# Antibody substitutions against a Helicobacter integrase DNA-binding domain

An arginine flanked by a second arginine and a lysine marks the binding site on this target, the integrase DNA-binding domain-containing protein of Helicobacter sp. 13S00482-2. The binder was an antibody Fv, numbered here sequentially along each chain. All structures and effects on binding came from computational prediction, and none was measured.

Target sequence: MTELEIKNAKPKEKDYFLSDIKGLRLLVHHLGYKYWQYRYTHQKRRKLINLGSYPHVSLLQARKKALEYQELILNH

Starting design: VH: QVQLQESGPGLVKPSETLSLTCTVSGSSSKDDEDHWVRQPPGKGLEGLGVISDKGNPDYNSALMSRVTISKDNSKSQVSLKMSSLTAADTAVYYCARDDGNYGLDVWGQGTTVTVSS VL: DIQMTQSPSSLSASLGDRVTISCSASQGILYNVNWYQQKPDGTVKLLIYYASLPYSGVPSRFSGSGSGTDYTLTISSLQPEDIATYYCQQDLDAPLTFGGGTKLEIK

This is the structural model for those sequences.
């Protein structure tokens, strides 16, 4: 995804998600919140980590956080 | 719209095995996780376990010796079996689905199971 | 297993009151807490996920907050339809566990 796509993502009646690099997505909440999430599988269970709100956490910052978690999972 | 419906016997005897089926209608995805949750009369909700779309279960540690959860994707069914029943297993039994986005956002209506002689 | 301790176990409040329900985890859960409403007829619905995000269709008077081990559900102005039992549930690690519930009544 791009910063322009995020900026242009408008709330809808239902929540929806914009996908980015593996595991990283942006929740576009129906009340207008935009919130970074990282999804992964560990020990056969899916996990979800909230990485913070857009725009306080930028796309580049969210990617950096996601890659840090990905590295921790691979080395664990 | 995903819908869940529990089915099974309402009355079972002590020491027998409970067998419940949750039938799923509507679309499914590889991220779906299906749960069994029970509620004894006047008590709170108790999770029994979960099963992934691929059929990998995980169980409540207090009950894991007696509980088996399985999934048949070709029939859109999730099953619960619980052995060695006692009166303490009398409860409303729910199935619920988490599609990986929210939490348990789809629940069945529940089925009442009474364990009595 | 992660234990979820919910308080109070029951609560009686007046219409329009601000109501706060607390949930404490036996370890840090990194905002992996959901809140559910169970109506008297047994119907269970998701209210709040990931500690603070309202689910679709949830009235704006419902909010969640917290961090670490301590989380809260708040109803800013109690309405008649809010008569229910409320449960927190941790979603960090298996087995997924619920709080003991808070039965809310309107006096």
């Amino acid at each position: 995804m791009t910063e322009l796509e995020i900026k242009n993502a408008k709330p809808k009646e239902k929540d929806y998600f914009l996908s980015d690099i593996k595991g990283l997505r942006l929740l576009v909440h129906h009340l207008g919140y935009k919130y970074w999430q990282y999804r992964y599988t560990h020990q056969k269970r899916r996990k979800l980590i909230n990485l913070g709100s857009y725009p306080h956490v930028s796309l580049l910052q969210a990617r950096k956080k996601a890659l840090e978690y990905q590295e921790l999972i691979l080395n664990h | 719209q995903v819908q869940l419906q529990e089915s099974g016997p309402g009355l079972v005897k002590p020491s027998e095995t409970l067998s419940l089926t949750c039938t799923v209608s509507g679309s499914s995805s590889k991220d779906d996780e299906d749960h069994w949750v029970r509620q004894p009369p006047g008590k709170g909700l108790e999770g029994l376990g979960v099963i992934s779309d691929k059929g990998n279960p995980d169980y409540n540690s207090a009950l894991m010796s007696r509980v088996t959860i399985s999934k048949d994707n070709s029939k859109s069914q999730v099953s619960l079996k619980m052995s060695s029943l006692t009166a303490a297993d009398t409860a409303v039994y729910y199935c619920a689905r988490d599609d990986g986005n929210y939490g348990l956002d789809v629940w069945g209506q529940g089925t009442t199971v009474t364990v009595s002689s | 297993d992660i234990q979820m301790t919910q308080s109070p176990s029951s609560l009686s409040a007046s219409l329009g009151d601000r109501v706060t329900i607390s949930c404490s985890a036996s370890q840090g859960i990194l905002y992996n807490v959901n809140w559910y409403q169970q109506k008297p007829d047994g119907t269970v619905k998701l209210l709040i996920y990931y500690a603070s995000l309202p689910y679709s269709g949830v009235p704006s008077r419902f909010s969640g907050s917290g961090s670490g081990t301590d989380y809260t559900l708040t109803i800013s102005s109690l309405q008649p339809e809010d008569i229910a039992t409320y449960y927190c549930q941790q979603d960090l690690d298996a087995p997924l566990t619920f709080g003991g519930g808070t039965k809310l009544e309107i006096k």

That arginine, target R46, initially met heavy-chain D31, E33 and D98, while heavy-chain N101 and Y102 lay against target F17. The light chain reached target D15, H29, Y35, K47 and N50. Each round altered the running best and was compared with it.

## Round 1

Heavy-chain G100Y with light-chain Y50R/P54Y/L96I gave weaker predicted binding, and the starting design stayed. The variant could not be placed reliably, so its contacts were unknown. Light-chain Y50 had packed on target Y35 and N50, and P54 on target H29, whereas heavy-chain G100 and light-chain L96 had only grazed the target. Trading an aromatic ring for arginine near a basic surface may have hurt, but no substitution was tested alone.

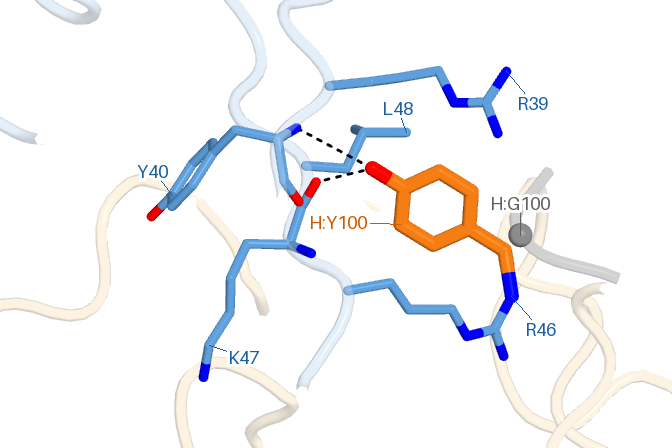
Heavy-chain G100Y beside target R39, Y40, R46, K47 and L48, with the old side chain gray, the new one orange and target residues blue. In every panel, a dashed line is a polar contact in that particular model; the text follows the consensus of the predictions, so the two can differ.

## Round 2

Heavy-chain D31H/N56Y/Y102F with light-chain Y49M was predicted to destabilize the complex and was dropped. No dependable pose emerged. The set removed the heavy-chain D31 carboxylate that paired with target R39 and the light-chain Y49 hydroxyl at target D15. Heavy-chain Y102 had packed on target D15 and F17, and N56 had brushed target K44. The lost charge pair was one plausible cause.

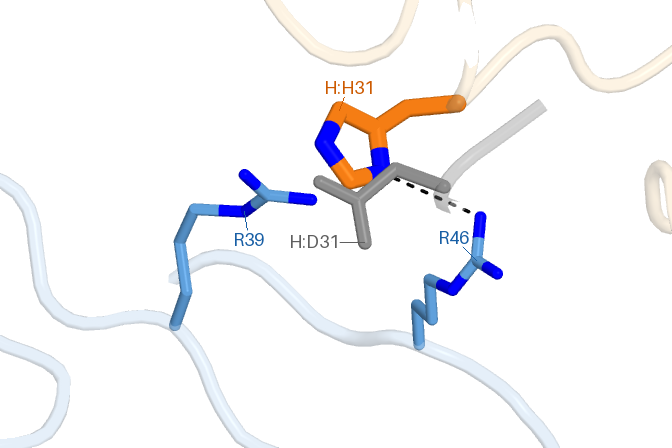
Heavy-chain D31H with target R39 and R46.

## Round 3

Predicted affinity was lower with heavy-chain N101Y/Y102N and light-chain Y49E/Y50Q, so none was kept. The binding geometry became uncertain. In CDR-H3, N101 had hydrogen-bonded to target R25 and shared target F17 with Y102. The light-chain substitutions stripped two rings from the interface and put an acid where Y49 had met the acidic target D15. Either poorer packing or repulsion could have contributed.

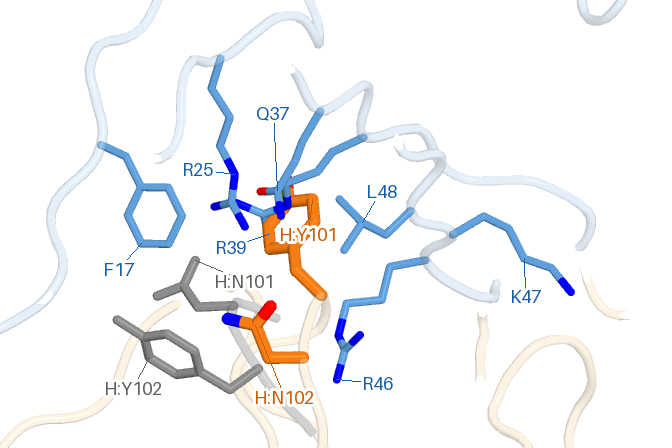
Heavy-chain N101Y/Y102N laid onto the earlier pose, with target F17, R25, R39, R46 and neighbors.

## Round 4

Heavy-chain E33W/D98I/Y102I with light-chain L53T was predicted to be severely damaging and was discarded. The model offered no trustworthy placement. Heavy-chain E33 had formed salt bridges with target R45 and R46, and D98 with R46, and both gave way to hydrophobic residues that could not balance those charges. The side chains packing on target F17 (heavy-chain Y102) and Y35 (light-chain L53) shrank too, so the cause remained open.

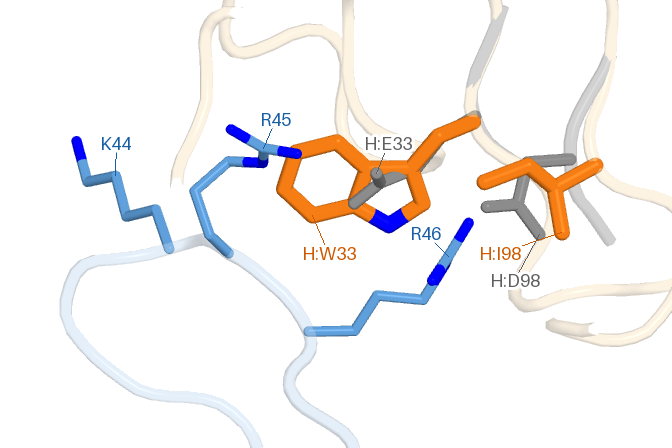
Heavy-chain E33W/D98I laid onto the earlier pose, with target K44, R45 and R46.

## Round 5

Heavy-chain V50N/D58Y was predicted to be tolerated, with no clear gain, and the starting design remained the running best. In CDR-H2, position 50 lost its faint contact with target R45. Y58 hydrogen-bonded to the backbone of target Q43, where D58 had made no lasting contact, and light-chain D91 gained a salt bridge with target R45. These additions did not translate into a better prediction.

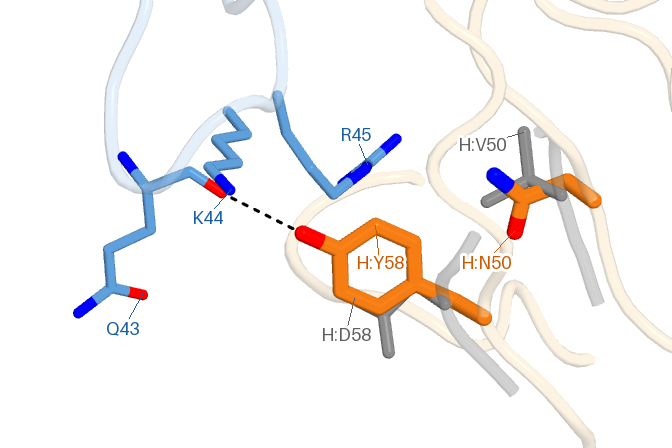
Heavy-chain V50N/D58Y with target Q43, K44 and R45.

## Round 6

Heavy-chain G100R with light-chain Y49H was predicted to impair binding and was not retained. Its pose was too uncertain to read. Heavy-chain G100 had sat just within reach of target R25, R39 and R46, so an arginine there may have been repelled. Light-chain Y49H also removed the hydroxyl that bonded to target D15, and the two effects could not be separated.

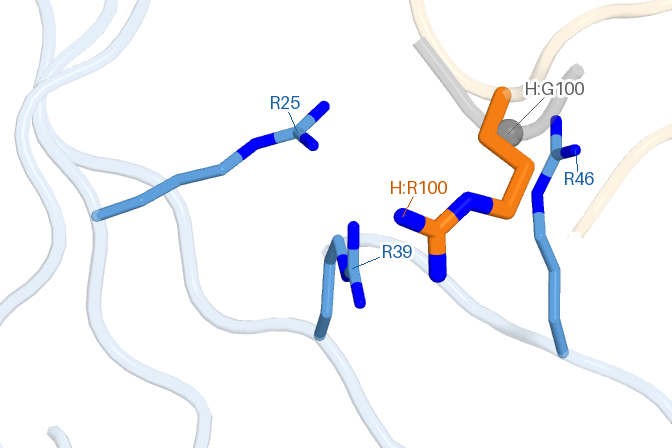
Heavy-chain G100R among target R25, R39 and R46.

## Round 7

Light-chain Y55L left predicted affinity about the same and was not carried forward. Both side chains only skimmed target H30, suggesting a peripheral position in CDR-L2. Light-chain L53 gained packing on target H29 and S56 bonded to the backbone of target E13, while heavy-chain D98 lost its backbone hydrogen bond to target R46.

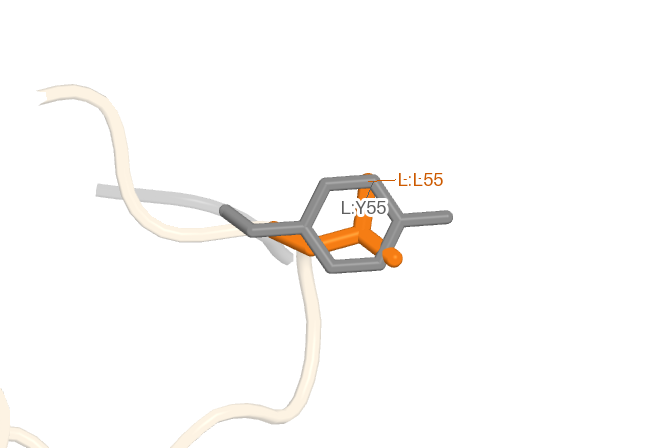
Light-chain Y55L, with no target residue close enough to be drawn.

## Round 8

With heavy-chain E33D/G100P, predicted binding was far weaker, and the running best was unchanged. The variant found no convincing pose. Aspartate kept the charge that E33 had offered target R45 and R46, but on a shorter side chain. Proline removed a backbone NH and restricted CDR-H3 where glycine had been flexible. A distorted loop was a possible explanation, though neither substitution was isolated.

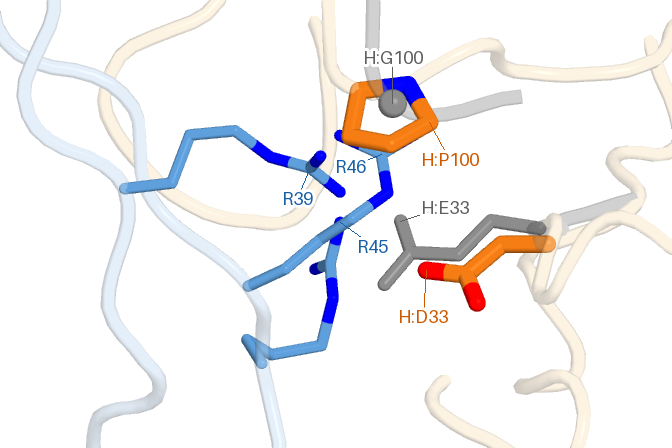
Heavy-chain E33D/G100P laid onto the earlier pose, with target R39, R45 and R46.

## Round 9

Light-chain Y49F was predicted to improve binding, and the variant became the running best. This framework residue gave up its hydrogen bond to target D15 and packed on target L27 and H29 instead. Heavy-chain Y102 picked up a hydrogen bond to target D15. In this background, the ring apparently gained a useful nonpolar contact while the target aspartate still had a partner.

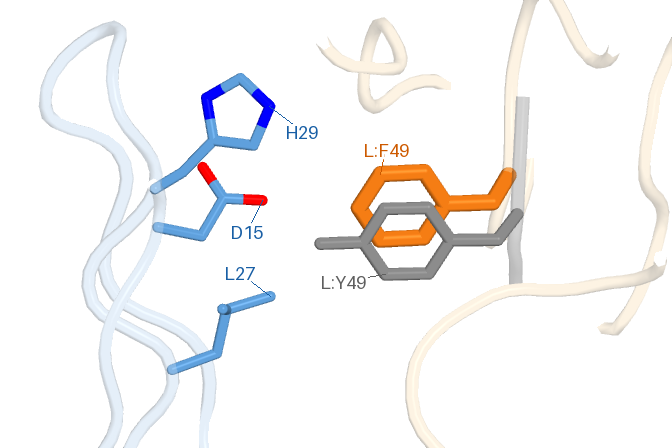
Light-chain Y49F with target D15, L27 and H29.

## Round 10

Heavy-chain G100W with light-chain Y31Q/P54L/L92F was predicted to stabilize the complex, and all four were carried forward. Where glycine had scarcely reached the target, heavy-chain W100 packed on target R39, Y40, R46 and K47. It also hydrogen-bonded to the backbone of target K47 and, through its own backbone, to target R25 and R39. A broad indole ring can lie against the long side chains of arginine and lysine, making W100 a likely but unproven contributor.

Light-chain Q31, like Y31, made no lasting contact. L54 kept the backbone bond to target H29 but lost the proline's packing on H29 and L31, and F92 made a backbone bond to target K47. Light-chain S56 now packed on target K14 and bonded to the backbone of D15. Heavy-chain Y102 exchanged its hydrogen bond to target D15 for packing on F17.

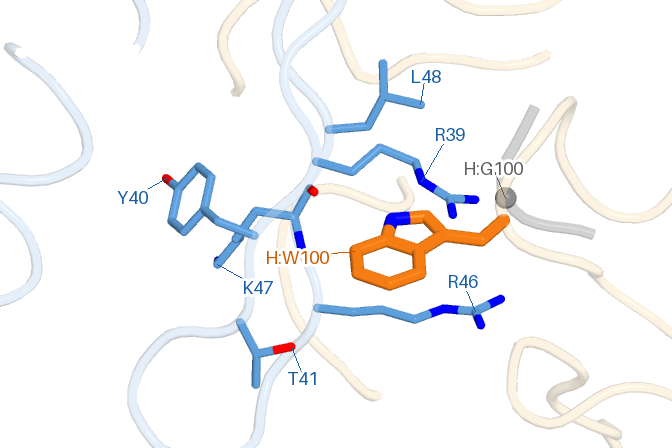
Heavy-chain G100W with target R39, Y40, T41, R46, K47 and L48.

## Round 11

Light-chain L53F lowered predicted affinity and was set aside. Phenylalanine packed on target Y35, as leucine had, without adding a partner. Meanwhile light-chain S56 lost its contacts with target K14 and D15, and heavy-chain Y102 stopped packing on D15. In this background, the larger ring may have nudged the antibody away from that target loop.

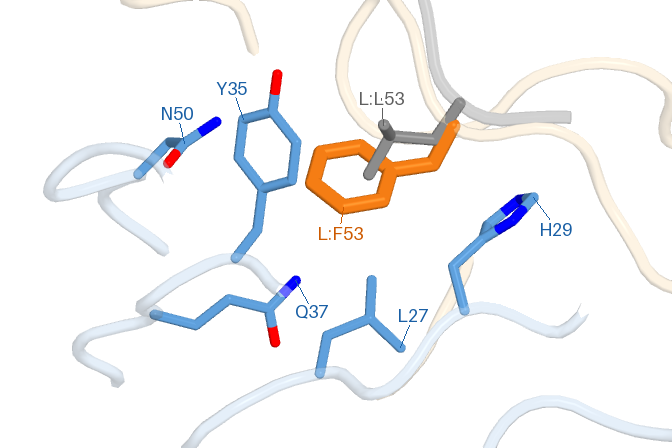
Light-chain L53F with target L27, H29, Y35, Q37 and N50.

## Round 12

Predicted binding was weaker with heavy-chain D32T, so D32 stayed. Both residues were only at the fringe of target R46. However, neighboring heavy-chain D31 lost its salt bridge with target R39, and light-chain S56 lost its bond to the backbone of target D15. The aspartate may have acted indirectly, by shaping CDR-H1 or adding negative charge near the target's arginines.

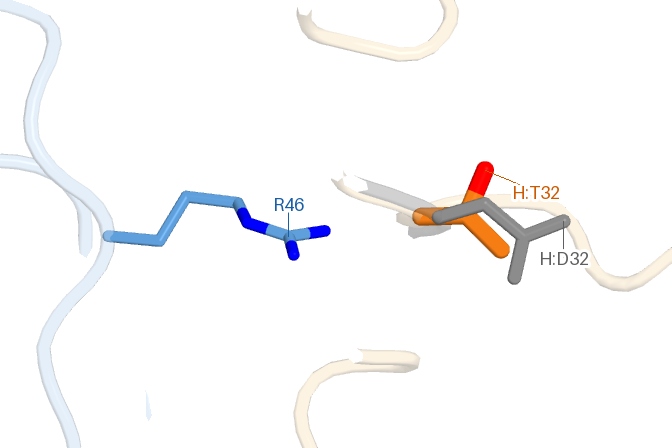
Heavy-chain D32T beside target R46.

## Round 13

Light-chain L54E was predicted to be damaging, and leucine was retained. The hydrogen bond to target H29 survived, as it came from the binder's backbone. Light-chain S56, however, again lost its contacts with target K14 and D15. Glutamate gained no salt bridge in return and may have shifted this end of CDR-L2.

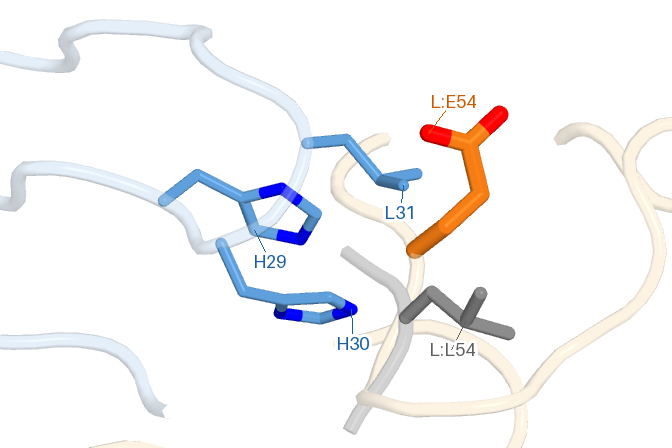
Light-chain L54E with target H29, H30 and L31.

## Round 14

Heavy-chain E33R with light-chain F49Y raised predicted affinity, and the pair entered the running best. The restored light-chain Y49 regained its hydrogen bond to target D15 while keeping the ring's packing on L27. Heavy-chain Y102 added a bond to the backbone of target D15.

Heavy-chain R33 still packed on target R46, but a salt bridge had become a close approach of like charges. Heavy-chain W100 also lost its bond to the backbone of target K47, and light-chain Y50 its packing on target I49. The gains at target D15 may have outweighed these costs, with nearby binder aspartates softening the repulsion. The contacts did not establish that R33 itself helped.

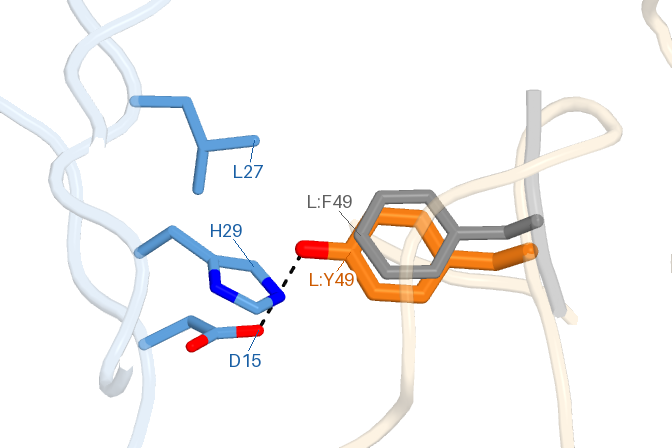
Light-chain F49Y with target D15, L27 and H29.

## Round 15

Heavy-chain W100I with light-chain P95R was predicted to destabilize the complex greatly, and both were rejected. No reliable pose remained. Isoleucine lacked the flat surface that W100 had laid against target R39, Y40 and R46. Light-chain P95 had been at the edge of target R45, so arginine there risked repulsion as well as a change in CDR-L3 shape. Either could have driven the loss.

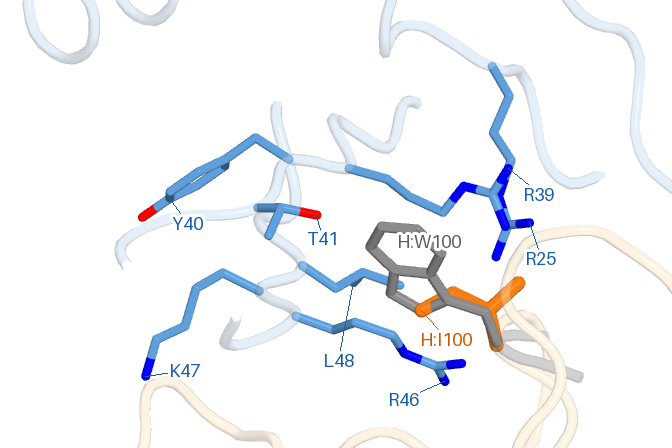
Heavy-chain W100I laid onto the earlier pose, with target R25, R39, Y40, R46 and neighbors.

## Round 16

Heavy-chain D58H with light-chain Y49R/L54M/S56G gave far lower predicted affinity and was not kept. Heavy-chain D58, which by now formed a salt bridge with target R45, gave way to a histidine that contacted K44 instead. Light-chain R49 paired with target D15 but lost the packing on L27. M54 kept the backbone bond to target H29, while G56 let go of target K14 and D15.

In the heavy chain, W100 lost its backbone bonds to target R25 and R39, and N101 left target F17. New contacts from heavy-chain K30 and D53 to target R46, and from D99 to R25, did not compensate. Extra salt bridges seemed a poor exchange for a closely fitted CDR-H3.

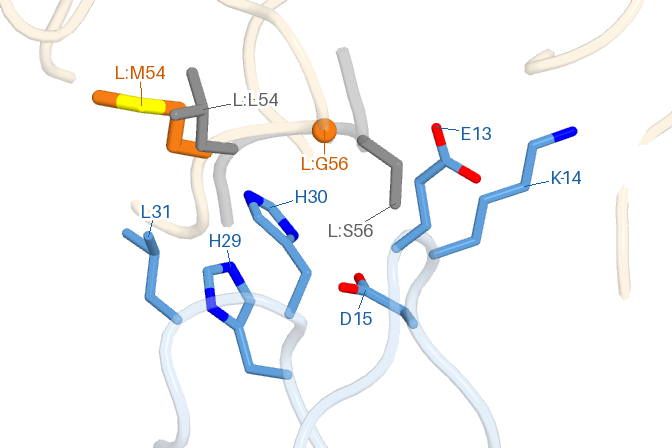
Light-chain L54M/S56G with target E13, K14, D15, H29, H30 and L31.

## Round 17

Light-chain L53F, tried on the updated running best, was predicted to be neutral, and L53 stayed. This time the ring packed on target L27 and H29 as well as Y35, and no losses appeared elsewhere. The contrast with round 11 suggested that its fit depended on the background, perhaps on nearby light-chain position 49. Even so, broader packing brought no predicted advantage.

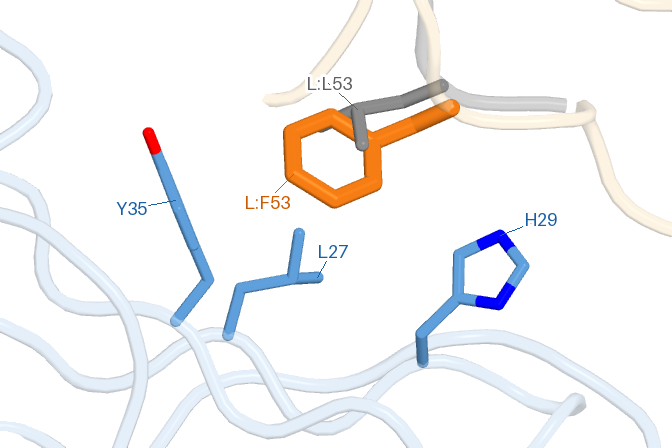
Light-chain L53F with target L27, H29 and Y35.

## Round 18

Heavy-chain D58N with light-chain N32I/F92L/A94G was predicted to impair binding severely, leaving the running best in place. The complex could not be modelled with confidence. D58N removed the charge paired with target R45, and A94G removed a methyl group from a residue that packed on and backbone-bonded to the same arginine. Light-chain F92 had made a backbone bond to target K47, and N32 had brushed target L48. Undermining target R45 from both chains was a plausible cause.

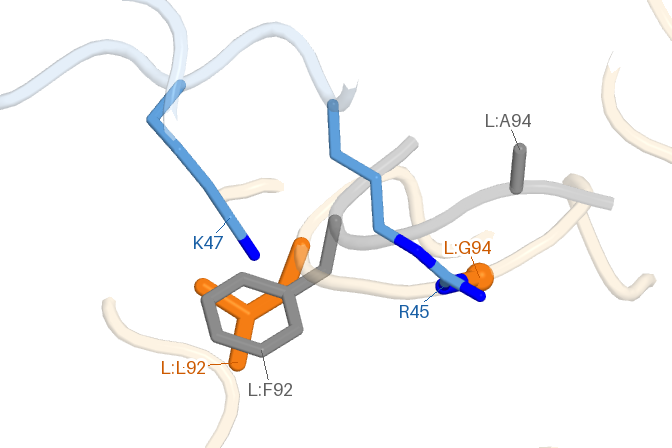
Light-chain F92L/A94G with target R45 and K47.

## The final design

The overall best came from round 14 and differed from the start by heavy-chain E33R/G100W and light-chain Y31Q/P54L/L92F. Its predicted binding was far stronger than the starting design's, and its interface was modelled with confidence.

Final design: VH: QVQLQESGPGLVKPSETLSLTCTVSGSSSKDDRDHWVRQPPGKGLEGLGVISDKGNPDYNSALMSRVTISKDNSKSQVSLKMSSLTAADTAVYYCARDDWNYGLDVWGQGTTVTVSS VL: DIQMTQSPSSLSASLGDRVTISCSASQGILQNVNWYQQKPDGTVKLLIYYASLLYSGVPSRFSGSGSGTDYTLTISSLQPEDIATYYCQQDFDAPLTFGGGTKLEIK

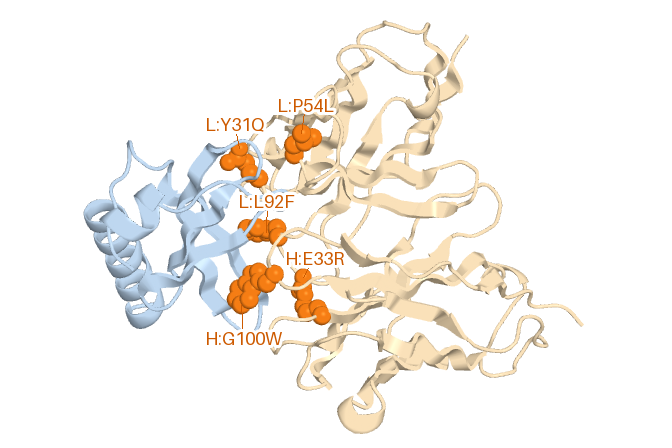
The final complex, with the target pale blue, the binder pale orange and side chains that differ from the start as orange spheres.

## What the predictions favor

The predictions favored a large aromatic residue surrounded by acids on the target's basic strands. Heavy-chain W100 lay against target R39, Y40 and R46, while heavy-chain D31, D98 and D58 paired with target R39, R46 and R45 respectively. Light-chain D93 and A94 also held target R45, and the F92 backbone met K47. Heavy-chain D32 was worth keeping despite little direct contact, whereas position 33 did not have to be acidic.

Elsewhere, they favored rings, nonpolar packing and hydrogen-bonding groups. Heavy-chain N101 and Y102 covered target F17, with N101 also bonding to R25. Light-chain Y49 or F49 lay on target L27, Y50 on L48 and N50, and L53 on Y35. Light-chain L54 bonded through its backbone to target H29, and the small, polar S56 reached K14 and D15.

The predictions argued against glutamate at light-chain 54, saw no benefit in phenylalanine at light-chain 53, and disfavored variants that loosened the target's K14 and D15 loop. Tyrosine, arginine, proline or isoleucine at heavy-chain 100, and anything but tyrosine or phenylalanine at light-chain 49, appeared only in variants with weaker predicted binding. Those always came with other substitutions, so they remained tentative warnings.